Nanobody design against an RsbRD N-terminal domain-containing protein

The target was the RsbT co-antagonist protein RsbRD N-terminal domain-containing protein from Chloroflexota.

Target sequence: MCEHHAEKIAEQWYQAVSTNPRTPSYHSIPKETCLFQAAFLYKNLRSAYFSDNSFQQVRQLLDQLQYIEGLYAKGVPLPEAIYALVLMRRHIWLYSEFQVLCNTALDLQQEIESVNRTLLLFDYATYILAQKYHEMAG

Starting nanobody, numbered sequentially along the chain: QVQLVESGGGLVQAEGSLRLSCLVSGDDFSKYVMGWYRQAPGKQREFVARIYVGGITEYADSVRGRFTISKDNSKKTLYLQMGSLQPEDTAVYYCRLEFYGSYWGQGTQVTVSS

Co-folded model of the target and the binder:
């Protein structure tokens, strides 16, 4: 996915979290920061799925931004932080034309595999998020 | 507590340059995410630039290409190199520790004359 797509997906995600009643803490986070961090994650998380050690790459990416530490410091409750990640994952799917007609079973299988790899990266991010919140709460 | 002290502000002509500094008292300087903000008279404080732990930088669109944020871990100092200054850049500039509540410096005045 090119850099231009990541920024478009981040914008759609931001419109969701900035108005969604289940993510009220995100309504007051500055838009520019949300977009920068989301686009950075989209660009770099997708590149990790070919890695032999994608879990560690997801952890390293989150650490570079101190993404989870920033949410915790702003007082974002864990359920909201998780739901915001769920929305990030959902907006990849909504942006890509997943409903593109597949002419063969092989074409469909390749799309399912691509989606599953992307979902795995967000599963890793969710696990790390919960783990760090637990550790920071003591 | 952590203290932030800005310096380097002043009066400069349009198209000129300034370098702002922010000295930070604290043991974990290299692990801080830090930023610069500015407030023009009668306006709300606005984001200018941010530097993350790994050296990743973020800029407001109005300053991209003209300003450069950097830090020197050994001197515990955050910098903002401002180039191609315009009268619209006139403001009080503040440094901030991101994610640490209300840790702001007292500000340094930058005035750009036409």
């Amino acid at each position: 996915m090119c850099e231009h797509h990541a920024e478009k997906i981040a914008e759609q995600w931001y419109q969701a979290v900035s108005t969604n009643p289940r993510t009220p803490s995100y309504h007051s986070i500055p838009k520019e920061t949300c977009l920068f961090q989301a686009a950075f994650l989209y660009k770099n998380l997708r590149s990790a799925y070919f890695s032999d050690n994608s879990f560690q790459q997801v952890r390293q990416l989150l650490d570079q931004l101190q993404y989870i530490e920033g949410l915790y410091a702003k007082g974002v409750p864990l359920p909201e932080a998780i739901y915001a990640l769920v929305l990030m994952r959902r907006h990849i799917w909504l942006y890509s034309e997943f409903q593109v007609l597949c002419n063969t079973a092989l074409d469909l299988q390749q799309e399912i595999e691509s989606v599953n790899r992307t979902l795995l990266l967000f599963d890793y991010a969710t696990y790390i998020l919960a783990q760090k919140y637990h550790e920071m709460a003591g | 507590q952590v203290q932030l002290v800005e310096s380097g502000g002043g009066l400069v002509q349009a198209e000129g340059s300034l370098r702002l500094s922010c000295l930070v008292s604290g043991d974990d300087f290299s692990k801080y995410v830090m930023g610069w903000y500015r407030q023009a008279p009668g306006k709300q404080r606005e984001f200018v630039a941010r530097i993350y732990v790994g050296g990743i930088t973020e800029y407001a669109d109005s300053v991209r290409g003209r300003f450069t944020i950097s830090k020197d871990n050994s001197k515990k100092t955050l910098y903002l190199q401002m180039g191609s200054l315009q009268p619209e850049d006139t403001a009080v500039y503040y440094c901030r520790l991101e994610f640490y509540g209300s840790y702001w410096g007292q500000g340094t005045q930058v005035t750009v004359s036409s």

All structures and binding outcomes described here were computed predictions, with no experimental measurement behind them.

1. The first variant combined V33E in the nanobody's CDR1 loop with Y52F and E58R in CDR2, and it was a poorer predicted binder. The edits buried or exposed a new acid, removed a hydroxyl and reversed a charge. Neither sequence could be placed reliably on the target, so contacts offered no explanation. The starting design remained the parent sequence.

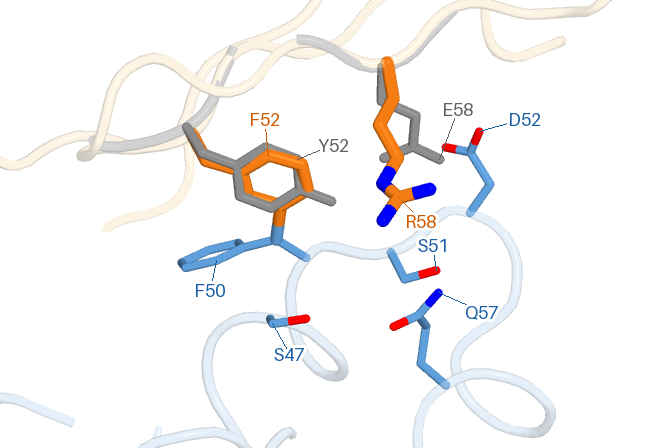
Y52F and E58R near target Ser47, Phe50, Ser51, Asp52 and Gln57, with the old binder laid onto the new pose, old side chains in gray, new ones in orange and target residues in blue. Dashes in these pictures mark polar contacts in a single prediction; only those that persist from model to model count as bonds in the text.

2. With V53S in CDR2, predicted affinity was lower. A branched hydrophobic side chain became a small polar one, but the binding position stayed uncertain and the loss could not be traced to a contact. The edit was dropped.

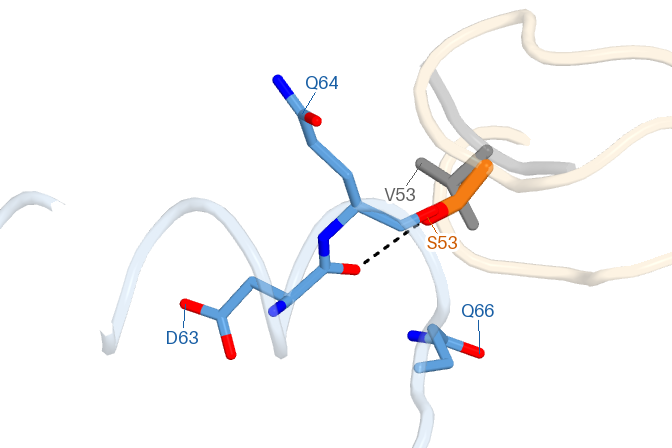
V53S with target Asp63, Gln64 and Gln66.

3. V33I lengthened a CDR1 side chain by one carbon and was expected to reduce affinity. Again there was no dependable model of the complex to interpret, and the parent sequence was kept.

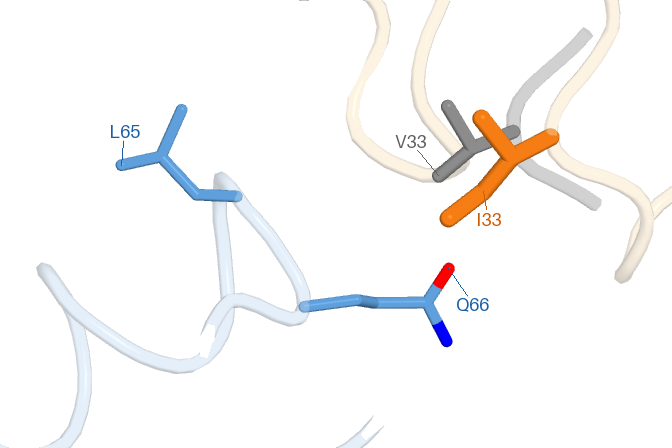
V33I with target Leu65 and Gln66.

4. The CDR2 edit E58H improved predicted binding. The nanobody now settled into a defined position, with His58 resting against Glu32 and Phe36 on a target helix. The original glutamate would probably have been repelled by target Glu32, whereas histidine is mostly neutral and offers a flat ring to the phenylalanine. This variant became the parent sequence.

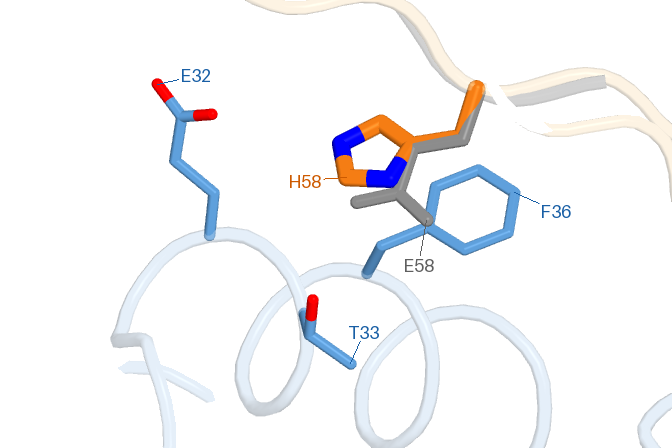
E58H with target Glu32, Thr33 and Phe36.

5. G54L, also in CDR2, gave a much poorer predicted binder. Gly54 had made no consistent contact with the target, yet with leucine there the complex could no longer be modelled reliably. Glycine allows backbone shapes that other residues resist, so the loop may have accommodated leucine badly among these particular neighbours. The edit was not kept.

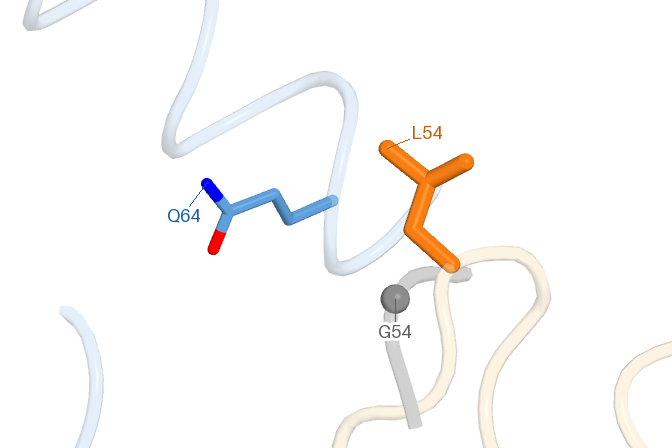
G54L with target Gln64.

6. When R50S and Y52W were made together in CDR2, the modelled interface deteriorated sharply. In the parent sequence, Arg50 hydrogen-bonded to target Thr33, and Tyr52 lay against target Phe36 and Leu65. The variant had no well-defined binding position. Serine may have been too short to reach, or tryptophan too large to fit, but the two effects could not be separated. Both edits were discarded.

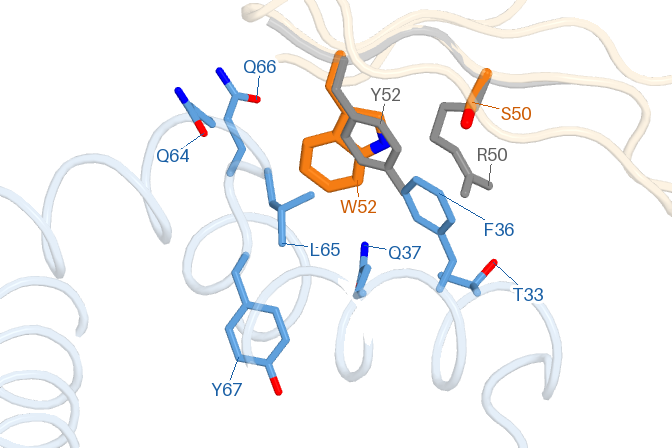
Y52W and R50S, laid onto the earlier design's pose, with target Thr33, Phe36, Gln37 and Leu65 among the residues shown.

7. V53S and G54L in CDR2, combined with F99L in CDR3, raised predicted affinity greatly. Val53 had only grazed target Gln64 and Gln66, whereas Ser53 hydrogen-bonded to Gln66 through both backbone and side chain. A small hydroxyl suits the amide of this target loop residue. Leu54 brushed target Asp63 and Gln64. Phe99 had leaned on target Gln66 and Gly70, and Leu99 leaned on Gln66 and Glu69 instead, while nanobody Val33 lost its close contact with Gln66. No one edit could be credited. V53S and G54L had each lowered predicted affinity alone, V53S before His58 was present, so their effects apparently depended on the surrounding sequence. All three edits were carried forward.

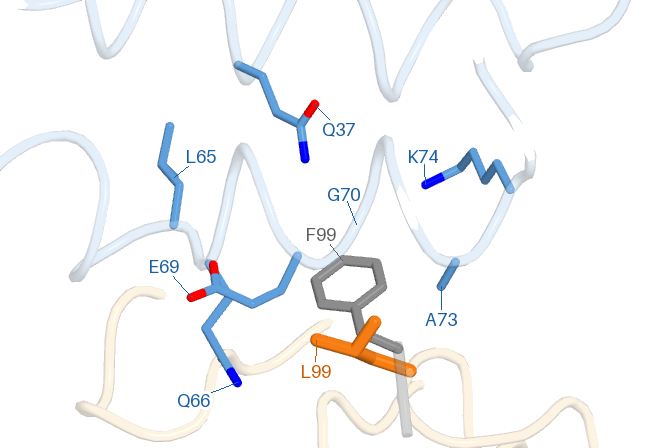
F99L with target Gln66, Glu69, Gly70 and Ala73 among the residues shown.

8. Predicted binding was reduced by G101Y in CDR3. Neither glycine nor tyrosine at this position touched the target consistently, although the neighbouring nanobody residue Tyr100 gained a contact with target Glu69. The contacts did not explain the loss, which may have come from a change in loop shape. Gly101 was retained.

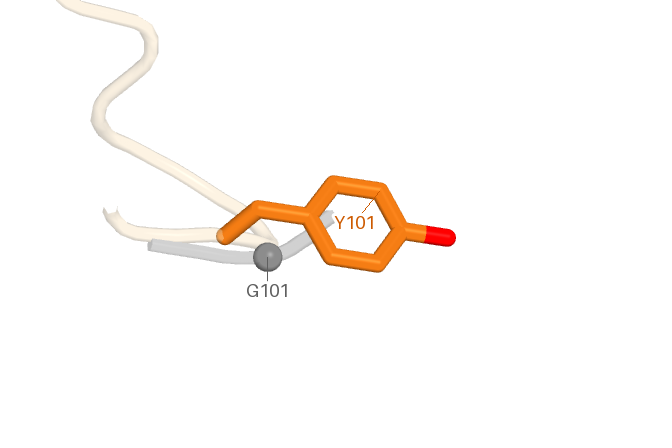
G101Y, with no target residue close enough to be drawn.

9. The variant carrying Y52N, H58N and L99F was a far poorer predicted binder. In the parent sequence, Tyr52 sat against target Phe36 and Leu65 and by now also hydrogen-bonded to target Gln37, while His58 covered target Glu32 and Phe36. After the edits, the nanobody's placement became uncertain. Phe99 had been compatible with a defined complex earlier, so suspicion fell mainly on exchanging two rings beside target Phe36 for small polar amides. That remained an inference, and the parent sequence stood.

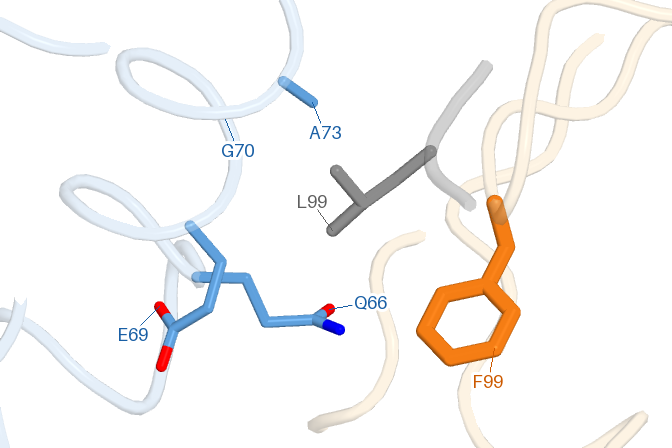
L99F, laid onto the earlier design's pose, with target Gln66, Glu69, Gly70 and Ala73.

10. H58Y with L99I was expected to reduce affinity severely. His58 had met target Glu32 and Phe36, and Leu99 had met target Gln66 and Glu69, but the variant gave no trustworthy complex. Tyrosine is longer than histidine, and isoleucine branches closer to the backbone than leucine, so either could have spoiled a close fit. Preserving aromatic and hydrophobic character was not enough, and neither edit was adopted.

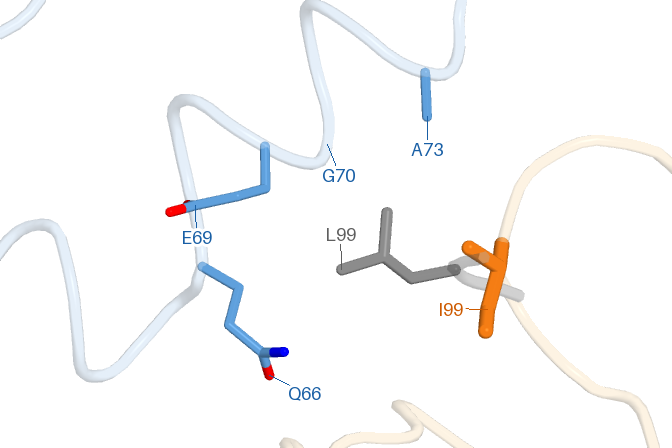
L99I, laid onto the earlier design's pose, with target Gln66, Glu69, Gly70 and Ala73.

11. With Y52E, S53N and L54I in CDR2, predicted affinity was much lower. These positions had supplied the ring against target Phe36 and Leu65, the hydrogen bonds to target Gln37 and Gln66, and a light touch on target Asp63 and Gln64. The nanobody no longer had a clear place on the target. A charged glutamate beside two hydrophobic residues was a plausible cause, though the other edits may have contributed. The parent sequence was unchanged.

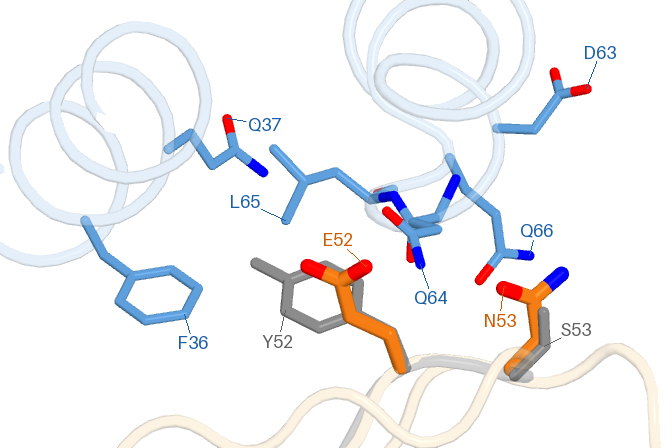
Y52E and S53N, laid onto the earlier design's pose, with target Phe36, Gln37, Leu65 and Gln66 among the residues shown.

12. I56V in CDR2 and S102D in CDR3 together produced a better predicted binder. Val56 nestled against target Phe36, Phe40 and Gln64, just as isoleucine had, so the smaller hydrophobic side chain still served this aromatic patch. Position 102 made no lasting target contact as either serine or aspartate. The contacts therefore did not show why the pair helped or which edit mattered. The variant became the parent sequence.

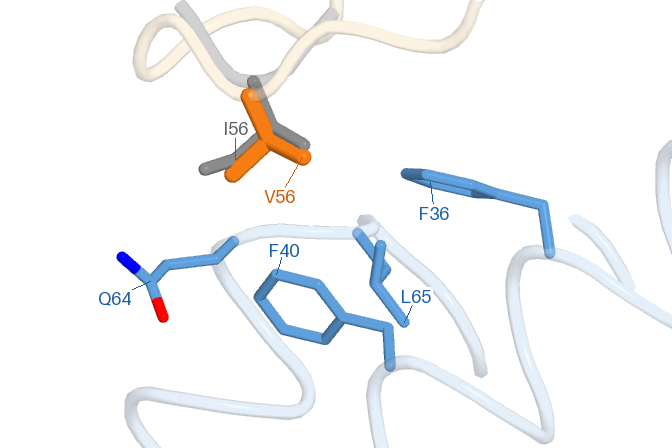
I56V with target Phe36, Phe40, Gln64 and Leu65.

13. V33I in CDR1 with T57V in CDR2 left predicted binding essentially unchanged. Val33 had only skimmed target Gln66, and the longer isoleucine pressed against it more fully. Position 57 stayed at the fringe of target Phe36. The closer contact brought no evident net benefit, and the edits were set aside.

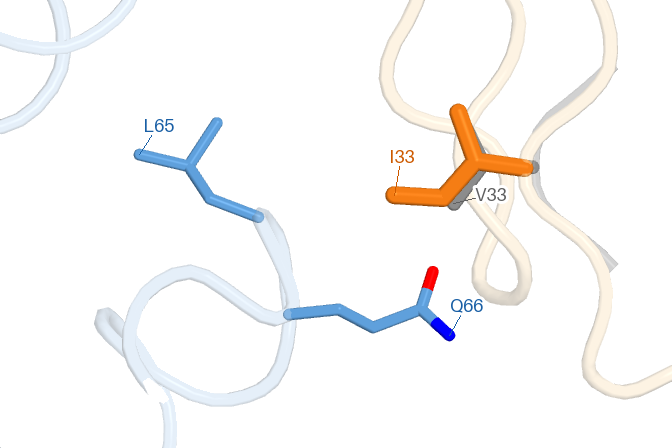
V33I with target Leu65 and Gln66.

14. The CDR2 edit L54T gave lower predicted affinity. Leu54 lay against target Gln64 in the parent sequence. Threonine kept that contact and added a hydrogen bond to the backbone of the same residue. A new hydrogen bond need not be a net gain, because a polar group must give up water to form it, and leucine's larger nonpolar surface may have been worth more here. Leu54 was kept.

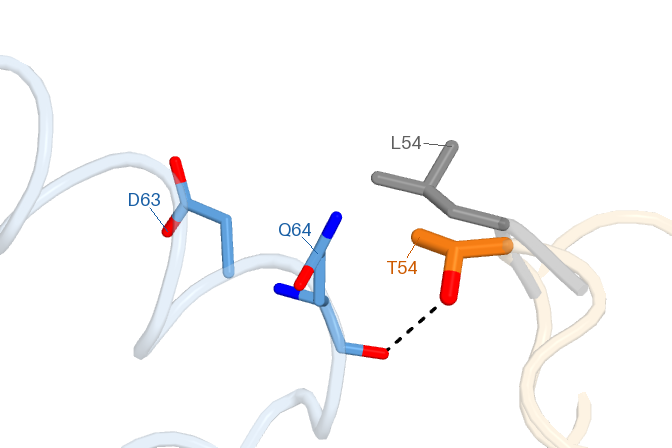
L54T with target Asp63 and Gln64.

15. With T57V alone, predicted binding was about the same. Threonine and valine are similar in shape, and each made only marginal contact with target Phe36, so the hydroxyl seemed to matter little. This also suggested that V33I had been roughly neutral in variant 13. The parent sequence was retained.

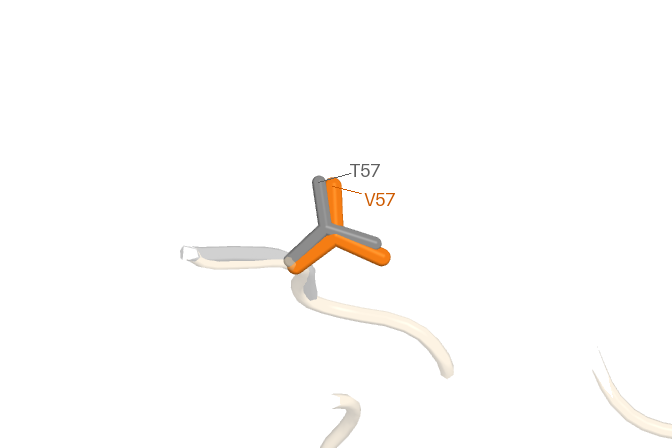
T57V, with no target residue close enough to be drawn.

16. R50N in CDR2 made no clear difference to predicted affinity. The shorter asparagine lost arginine's hydrogen bond to target Thr33 and found no regular partner, while nanobody Leu54 gained a contact with target Asp63. The hydrogen bond was apparently dispensable or compensated. This pointed tentatively to Y52W as the problem in variant 6, although that variant had serine at position 50 and a different parent sequence. Arg50 was kept.

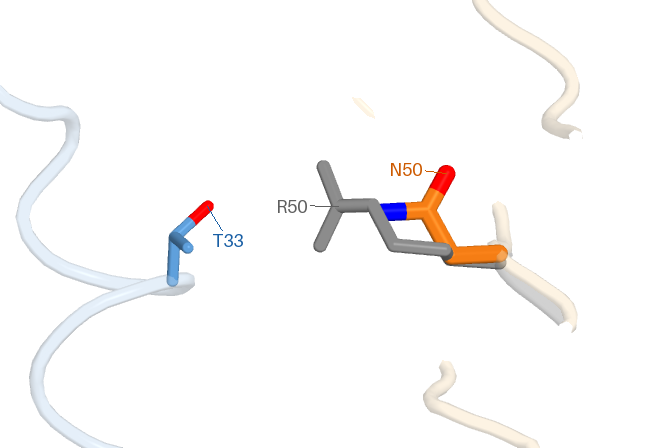
R50N with target Thr33.

The best design overall was variant 12, which carried V53S, G54L, I56V, E58H, F99L and S102D. It was a far better predicted binder than the starting nanobody, and its interface was modelled with confidence.

Final sequence: QVQLVESGGGLVQAEGSLRLSCLVSGDDFSKYVMGWYRQAPGKQREFVARIYSLGVTHYADSVRGRFTISKDNSKKTLYLQMGSLQPEDTAVYYCRLELYGDYWGQGTQVTVSS

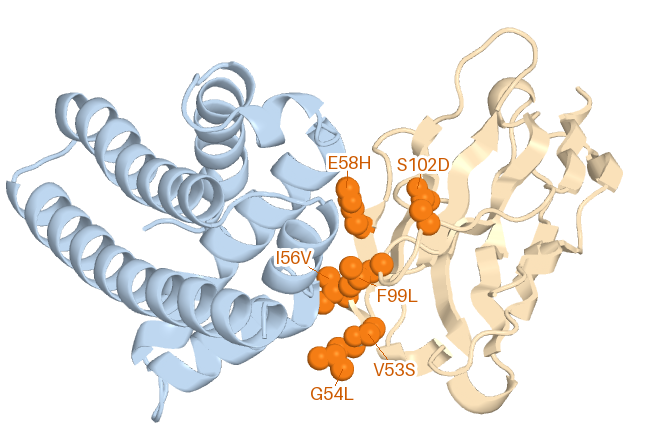
The whole final complex, with the target in pale blue, the nanobody in pale orange and the side chains that differ from the start as orange spheres.

The predictions favored an interface carried mainly by CDR2 and organized around two target residues, Phe36 and Gln66. Around Phe36, they favored three nanobody side chains: tyrosine at 52, which also reached target Leu65 and hydrogen-bonded to Gln37; a compact hydrophobic residue at 56, which also met target Phe40 and Gln64; and histidine in place of an acid at 58, beside target Glu32. Around Gln66, they favored a small hydrogen-bonding serine at 53, supported by the backbone of nanobody Lys31. Serine was favored as part of a set with Leu54 against target Gln64 and Leu99 against target Gln66 and Glu69. Nanobody positions 50 and 57 tolerated asparagine and valine, respectively, as did position 33 with isoleucine once the interface had formed.

The predictions argued against threonine at 54, tyrosine at 101, and leucine at 54 without its accompanying edits. Every variant that replaced Tyr52 or His58 was also a poorer predicted binder, although each carried other edits as well. Overall, the models favored closely fitting rings and hydrophobic side chains around target Phe36 together with hydrogen bonds to target Gln66, and extra contacts alone did not guarantee higher predicted affinity.